The target is a bacterial DUF600 family protein.

Target sequence: MTIDDIYLKISQHIVDTIDAKWAVAIINSEIHVGAGHFNCVYKEDVSADVDYDFDSSFELFEAFENLHKITTEGGENNWNRAKFTLHPTGKFNVEFEWDQVLADEIESYSK

Starting binder: QNLPYGLPGGNTEGSPLAQLMKKPGEEFEKDPEKIIKKLEEEVKTADPKTAEVYSFLIKLQKKYLQ

The predicted pose of the binder on its target:
Amino acid sequence: MTIDDIYLKISQHIVDTIDAKWAVAIINSEIHVGAGHFNCVYKEDVSADVDYDFDSSFELFEAFENLHKITTEGGENNWNRAKFTLHPTGKFNVEFEWDQVLADEIESYSK
Amino acid sequence: QNLPYGLPGGNTEGSPLAQLMKKPGEEFEKDPEKIIKKLEEEVKTADPKTAEVYSFLIKLQKKYLQ
């Protein structure tokens, strides 16, 4: 499974799940050991102030977990937040972030 | 922006997937219905990976046009 295979799976989830006309869809993920949290929203117009929610799924979690495994398996880099953006033309973007506040919070739970 | 910690995947412009979707994406902005019909014909003879991507783009544009 390649990184592009994962990006396509995420894109398929977006298209399959949103039941409305949309101009941009955004998934904000938090990924940590064995768990994930997702904020999934779309806008009807790129300039709109209002976000609409759409559902995550176990398959979406699996996709981001696999993405995390593949992108971090070298051990020199890590992330615990990823933002996936899709436009109806098929244009997409992925942004990774290390959120130290989140990391500290998760560590406090496991100690 | 660029990947904050130098992680792979922070910039998707070089992705083979992004490149494969680039040309149909530009043409969707001009005439989506024409491009959908063209992609439906191309799927019939495309290699499996290209066919998967084009089928996704067809589905995406059909839902967007509703």
């Amino acid at each position: 499974m390649t990184i592009d295979d994962i990006y396509l799976k995420i894109s398929q989830h977006i298209v399959d799940t949103i039941d409305a006309k949309w101009a941009v869809a955004i998934i904000n993920s938090e990924i940590h050991v064995g768990a994930g949290h997702f904020n999934c929203v779309y806008k009807e117009d790129v300039s709109a102030d209002v976000d609409y929610d759409f559902d995550s799924s176990f398959e979406l979690f699996e996709a981001f977990e696999n993405l995390h495994k593949i992108t971090t398996e070298g051990g020199e880099n890590n992330w615990n937040r990823a933002k996936f953006t899709l436009h109806p033309t098929g244009k997409f973007n992925v942004e990774f972030e290390w959120d130290q506040v989140l990391a500290d919070e998760i560590e406090s739970y496991s100690k | 922006q660029n990947l904050p910690y130098g992680l792979p995947g922070g910039n998707t412009e070089g992705s083979p997937l992004a490149q494969l979707m680039k040309k149909p994406g530009e043409e969707f902005e001009k005439d989506p219905e024409k491009i959908i019909k063209k992609l439906e014909e191309e799927v019939k003879t495309a290699d499996p990976k290209t066919a998967e991507v084009y089928s996704f783009l067809i589905k995406l544009q059909k839902k967007y046009l509703q």

Every structure and every effect on binding described here is computed, not measured.

## Mutant 1

The binder swaps are Y5→V + E52→D. Y5 has no stable target contact, while E52, in helix 3, rests against target L8. The result is a large predicted loss, and the binder cannot be placed with confidence. Aspartate may be too short to reach L8, but either swap could be responsible. The starting design stays as the template for further swaps.

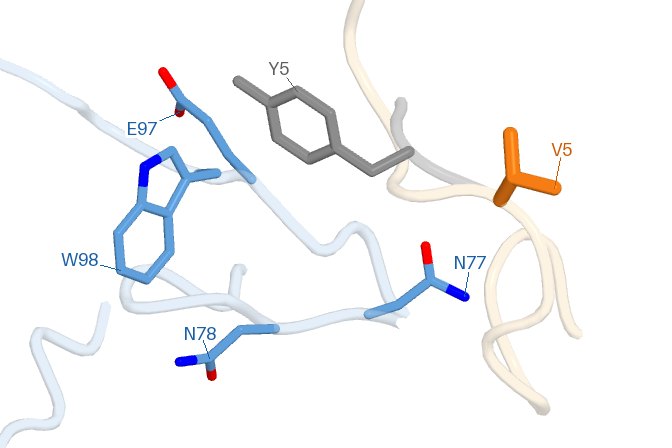
Y5→V near target N77, N78, E97 and W98, with the old side chain gray, the new one orange and target residues blue. Here and below, any dashes link polar atoms that lie close in one sampled model; a bond that most other predictions lack is treated as absent in the text.

## Mutant 2

P8→M + N11→Y alters the binder's N-terminal loop, where P8 meets target T71 and N11 grazes target V94. This is a poorer predicted binder, with an uncertain pose. Losing a rigid proline or adding a bulky ring could unsettle the loop.

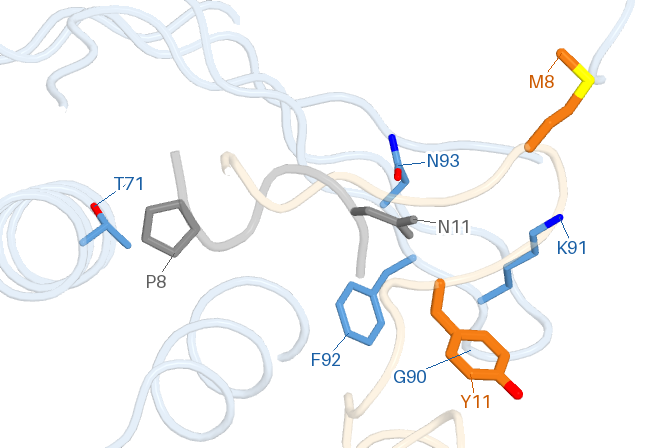
P8→M + N11→Y overlaid on the template's pose, by target T71, F92 and N93.

## Mutant 3

L3→M + P8→E replaces loop residues that lie against target F96 and T71, respectively. The mutant comes out far behind in the prediction and has no reliable placement. Both mutants lacking P8 fall back, suggesting that its ring helps shape the loop, though neither isolates it.

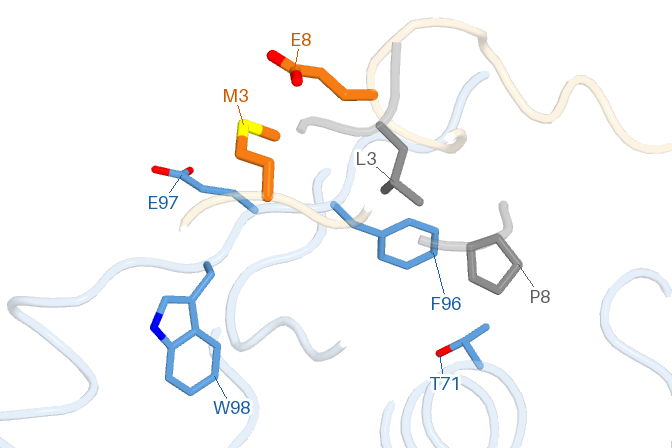
L3→M + P8→E overlaid on the template's pose, near target T71 and F96.

## Mutant 4

Next is L17→H + F56→L. L17, in helix 1, contacts target D4, Y7, L8 and F92, and its backbone hydrogen-bonds to D4. F56, in helix 3, covers target L8, S11, Q12 and V15. The predicted effect is strongly negative, leaving the pose unresolved. Polar histidine and smaller leucine may each cover this largely nonpolar surface less well.

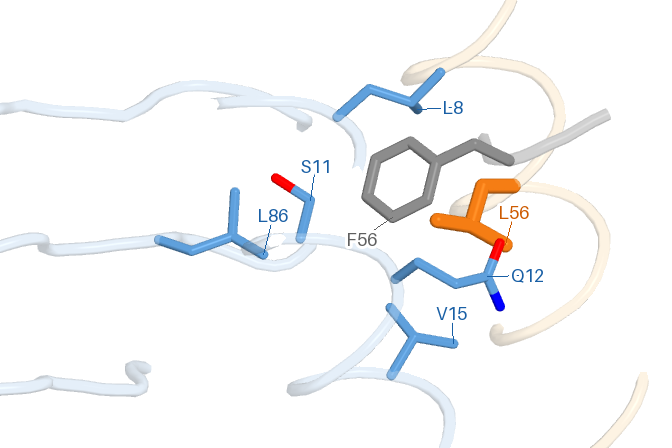
F56→L beside target L8, S11, Q12 and V15.

## Mutant 5

This mutant carries L7→G + T12→V + Y64→L. L7 skims target F96. T12 lies on target Y7, F92, N93 and V94 and hydrogen-bonds to the F92 backbone, while Y64 meets target K21, W22 and P88. A large predicted loss follows, without a dependable pose. Added loop flexibility, a lost hydroxyl and a lost ring are all possible causes.

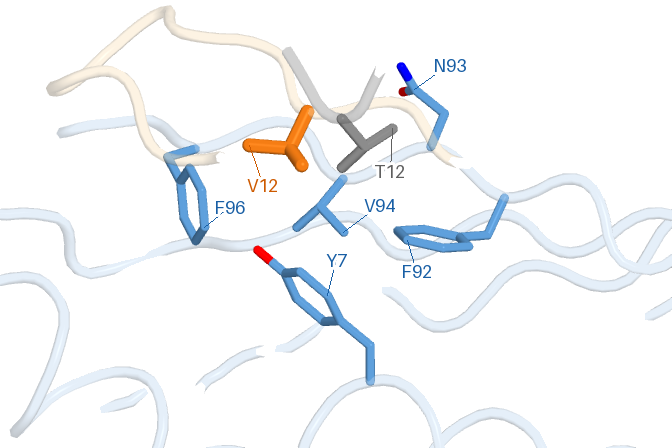
T12→V among target Y7, F92, N93 and V94.

## Mutant 6

M21→F changes a helix 1 residue nestled against target G90 and F92. It makes a much poorer predicted binder, whose position is unclear. This swap alone is responsible, perhaps because a broad, rigid ring cannot fit where methionine bends into place.

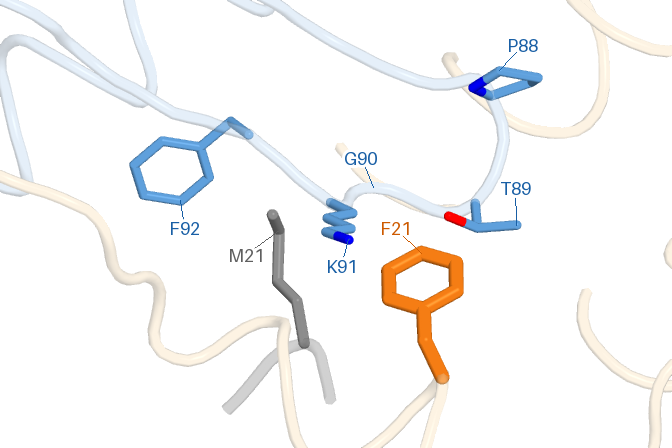
M21→F overlaid on the template's pose, by target G90, K91 and F92.

## Mutant 7

In L3→K + L17→V + Y64→R, the outgoing residues touch target F96 (L3), D4, Y7, L8 and F92 (L17), and K21, W22 and P88 (Y64). Predicted binding is essentially unchanged, and the template is kept. Binder K3 only brushes target N77, V17 retains D4 and F92, and R64 stays on P88 and hydrogen-bonds to its backbone. That bond and a new contact between binder P16 and target D4 may offset the losses, which include T12's hydrogen bond.

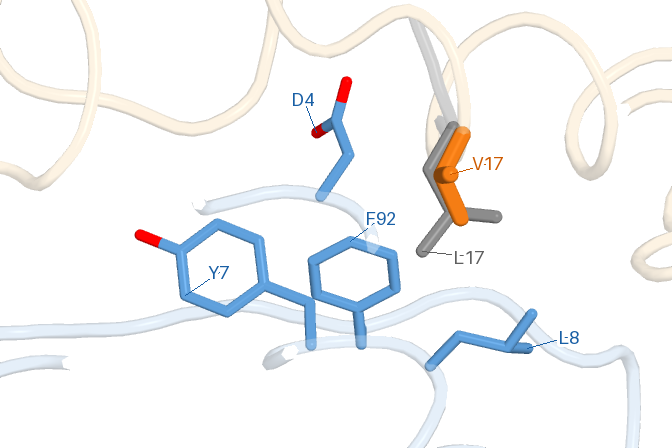
L17→V facing target D4, Y7, L8 and F92.

## Mutant 8

M21→F + V53→I + F56→K alters M21's contact with target G90 and F92, V53's glancing contact with target L8, and F56's patch from L8 to V15. The prediction puts it well behind, with no trustworthy pose. M21→F could explain this by itself, so little can be said of the other swaps.

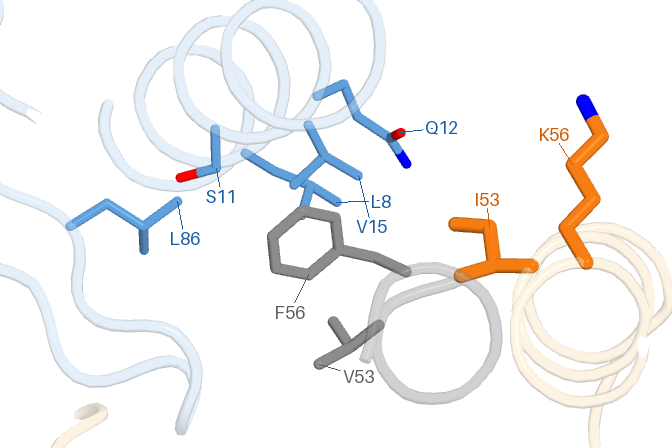
V53→I + F56→K overlaid on the template's pose, near target L8, Q12 and V15.

## Mutant 9

K63→L replaces a helix 3 lysine that leans on target V15 and hydrogen-bonds to the backbones of V15 and I18. The predicted loss is large, and the docking becomes uncertain. Leucine has no amino group to offer those backbone carbonyls, which probably explains the drop.

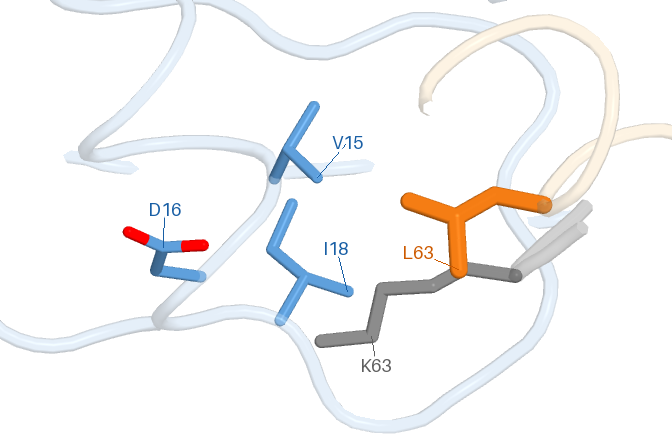
K63→L next to target V15, D16 and I18.

## Mutant 10

T12→L + M21→F changes two residues bordering target F92: T12 hydrogen-bonds to its backbone and M21 lies against it. The predicted effect is sharply negative, and no clear pose emerges. With F21 present again, leucine at 12 cannot be judged.

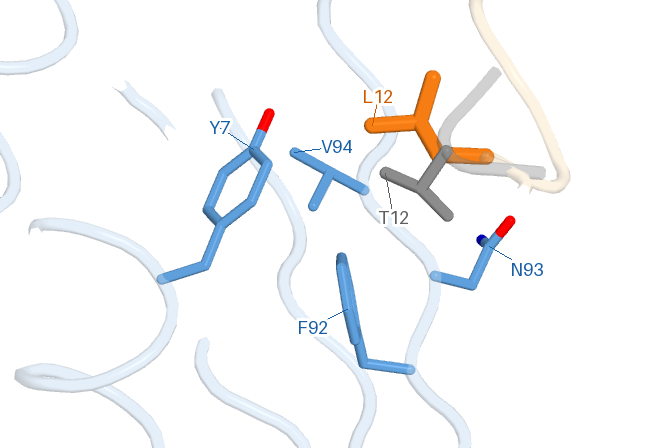
T12→L beside target Y7, F92, N93 and V94.

## Mutant 11

P8→L + F56→Q replaces the proline on target T71 and the ring over target L8 and V15. This is a far poorer predicted binder, with doubtful placement. A polar amide seems ill suited to those aliphatic residues, although losing the proline may also matter.

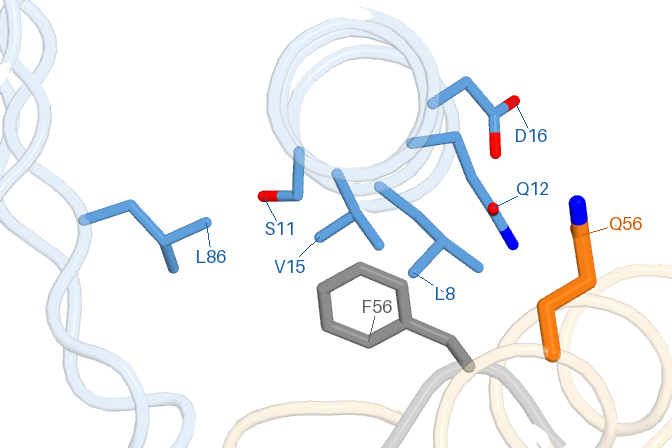
F56→Q overlaid on the template's pose, by target L8, Q12, V15 and D16.

## Mutant 12

The swaps are P4→T + P16→K + F56→N. P4 has no lasting target contact, P16 grazes target D4, and F56 spans target L8 to V15. The mutant falls far behind in the prediction and finds no convincing pose. Short, polar asparagine likely leaves the patch uncovered, but two prolines also go.

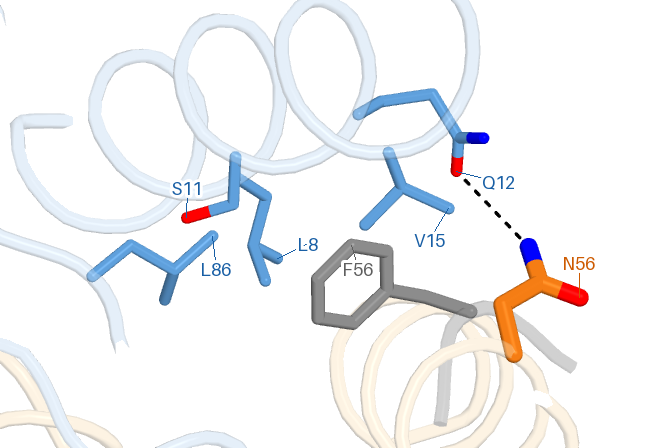
F56→N opposite target L8, S11, Q12 and V15.

## Mutant 13

D31→N removes a negative charge from a binder loop residue with no regular target contact. It brings a large predicted gain and becomes the template. N31 makes no regular contact either, while binder T12 loses touch with target V94 and K63 stops leaning on V15. Contacts do not explain the gain. Less repulsion from this acidic target, or a steadier binder loop, might.

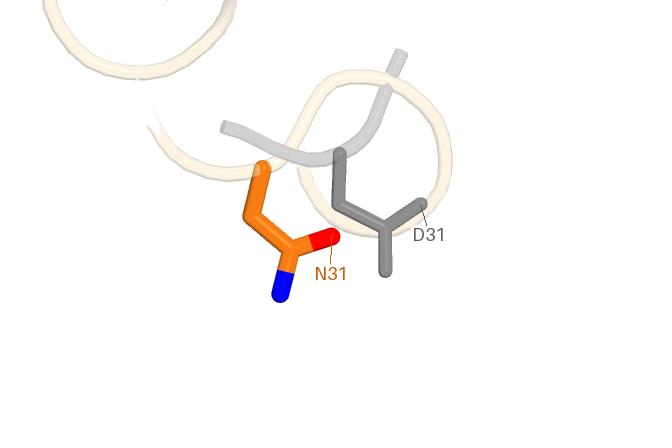
D31→N, with no target residue close enough to be drawn.

## Mutant 14

L7→M + F56→L is made on the new template, where L7 touches target T71 and N77, and F56 still covers L8, S11, Q12 and V15. The predicted effect is heavily negative, with the pose in doubt. Every mutant lacking F56 has dropped steeply, hinting that even nonpolar leucine cannot replace the ring's broad face.

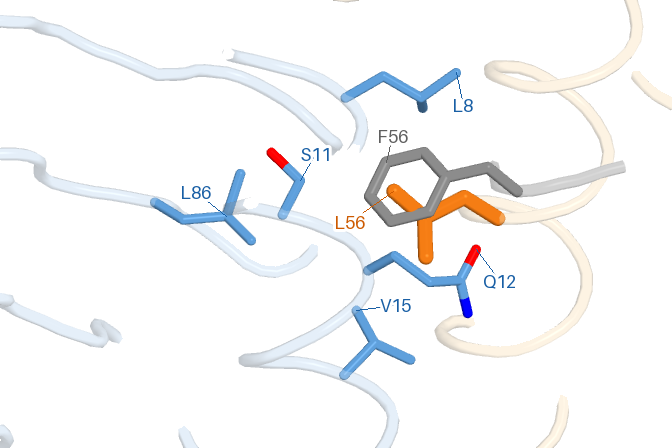
F56→L against target L8, S11, Q12 and V15.

## Mutant 15

L7→M + P16→V replaces L7, on target T71 and N77, and P16, at the edge of target D4. The prediction is about level, so neither swap is kept. M7 touches T71 and F96, and V16 hydrogen-bonds to D4 through its backbone, which now has the NH that proline lacks. Binder E52, however, sits near like-charged target D5. Methionine seems tolerated at 7, pointing to F56→L as the likelier problem in mutant 14.

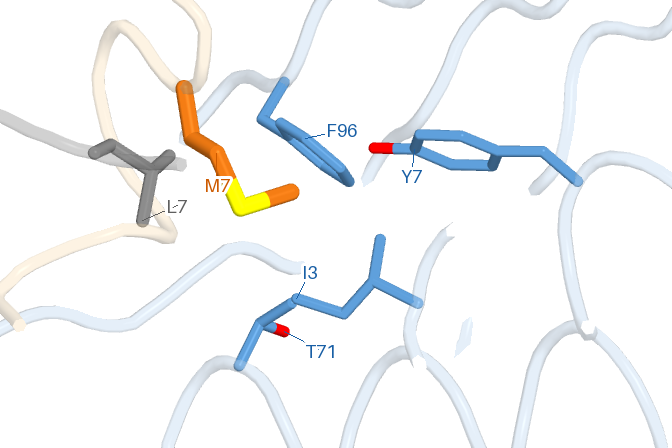
L7→M near target I3, Y7, T71 and F96, with the old binder laid onto the new pose.

## Mutant 16

T12→V is now made alone, with the template's T12 resting on target F92 and N93. There is no appreciable predicted change, and the template stands. V12 touches F92 and V94. Valine has threonine's branched shape without its hydroxyl, so shape may matter more here than hydrogen bonding.

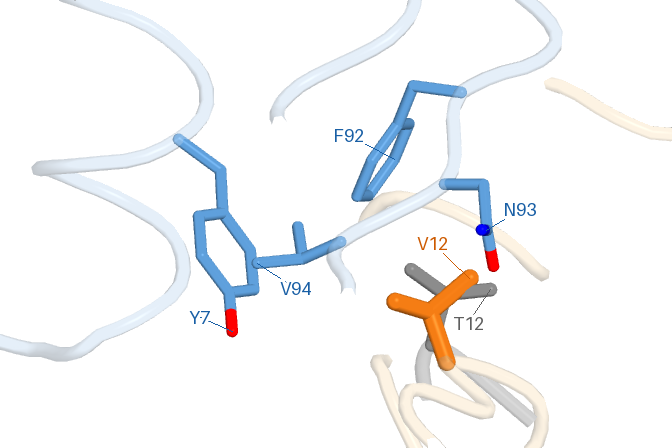
T12→V alongside target Y7, F92, N93 and V94.

## Mutant 17

K38→L + Q61→W pairs a helix 2 residue that has no consistent target contact with a helix 3 residue that only brushes target P88 and T89. The mutant comes out ahead in the prediction and is the new template. L38 stays off the interface, while W61 lies on T89 and hydrogen-bonds to the P88 backbone. Binder K63 gains a salt bridge to target D19, though Y64 leaves W22 and E52 nears D5. Tryptophan's broad ring and NH plausibly suit this target loop, but L38 may contribute too.

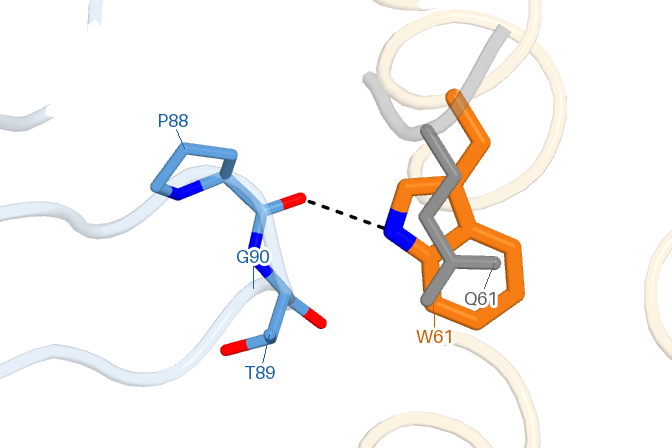
Q61→W by target P88, T89 and G90.

## Mutant 18

T12→V + M21→F is tried on this template. T12 contacts target F92, N93 and V94 and hydrogen-bonds to the F92 backbone, while M21 meets G90 and F92. A large predicted loss results. V12 keeps only F92, F21 keeps only G90, and K63's salt bridge to target D19 disappears. Since V12 was neutral earlier, a poorly fitting ring at 21 is the likelier cause.

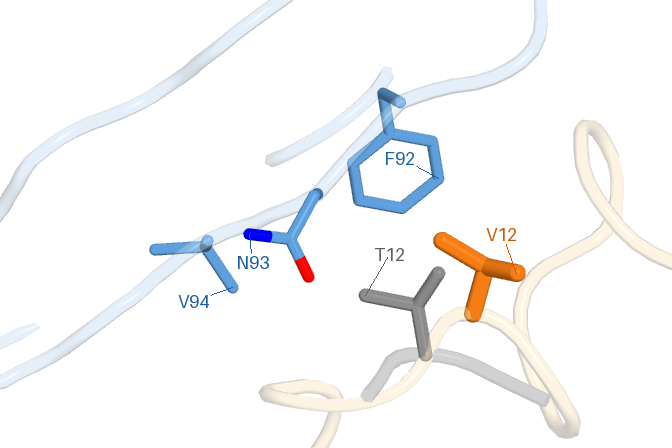
T12→V near target F92, N93 and V94.

## Mutant 19

T12→V + M21→L + P24→Q changes the same two residues around target F92, plus P24, a helix 1 residue with no persistent target contact. This is a better predicted binder, and all three swaps are kept. V12 touches F92, N93 and V94, L21 holds both G90 and F92, and Q24 stays off the interface. Binder E52 trades its closeness to target D5 for a hydrogen bond to Q12, while the W61 bond to P88 and the K63 bridge to D19 are lost. Leucine may fit where phenylalanine does not, and removing proline may steady the helix, but no swap can be credited alone.

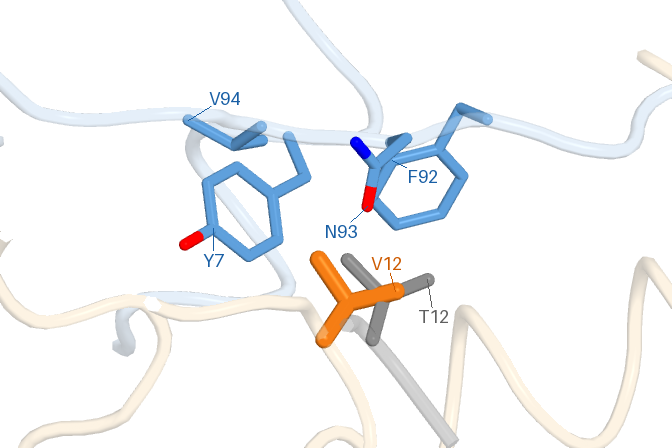
T12→V with target Y7, F92, N93 and V94.

## What the predictions favor

The best design is mutant 19, carrying T12→V + M21→L + P24→Q + D31→N + K38→L + Q61→W. It is a much better predicted binder than the start, and its interface is modelled with confidence.

Final binder: QNLPYGLPGGNVEGSPLAQLLKKQGEEFEKNPEKIIKLLEEEVKTADPKTAEVYSFLIKLWKKYLQ

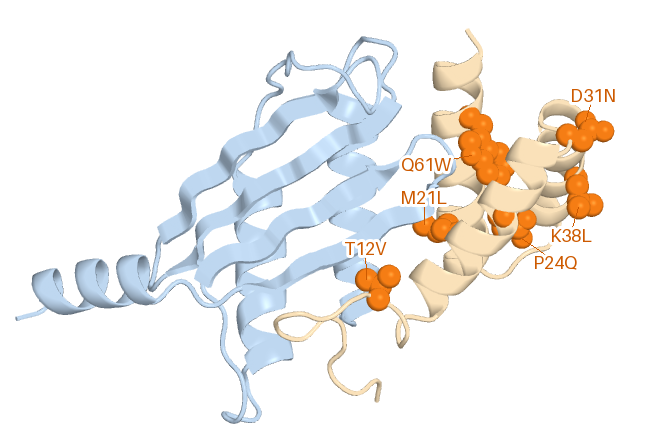
The final complex, with the target pale blue, the binder pale orange and side chains that differ from the start as orange spheres.

The predictions favor a largely nonpolar center. Target F92 is surrounded by binder V12, L17, A18 and L21. Position 12 accepts threonine or valine, and 21 takes methionine or leucine. Along the target helix, the aromatic F56 covers L8 to V15, with L60 reaching V15, W22 and P88. The rings of binder W61 and Y64 sit on target T89 and P88, respectively.

Polar groups line the rim. Binder Y5, S15 and the L17 backbone hydrogen-bond to target D4, and E52 to Q12. Binder K49 and K59 pair with target D5 and D16, and K63 bonds to the backbones of V15 and I18. Away from the interface, position 31 is predicted to do much better with asparagine than aspartate.

The clearest things to avoid are phenylalanine at 21 and losing K63's hydrogen bonds. Replacing F56 or P8 also accompanies a predicted loss every time, although those swaps always come with others.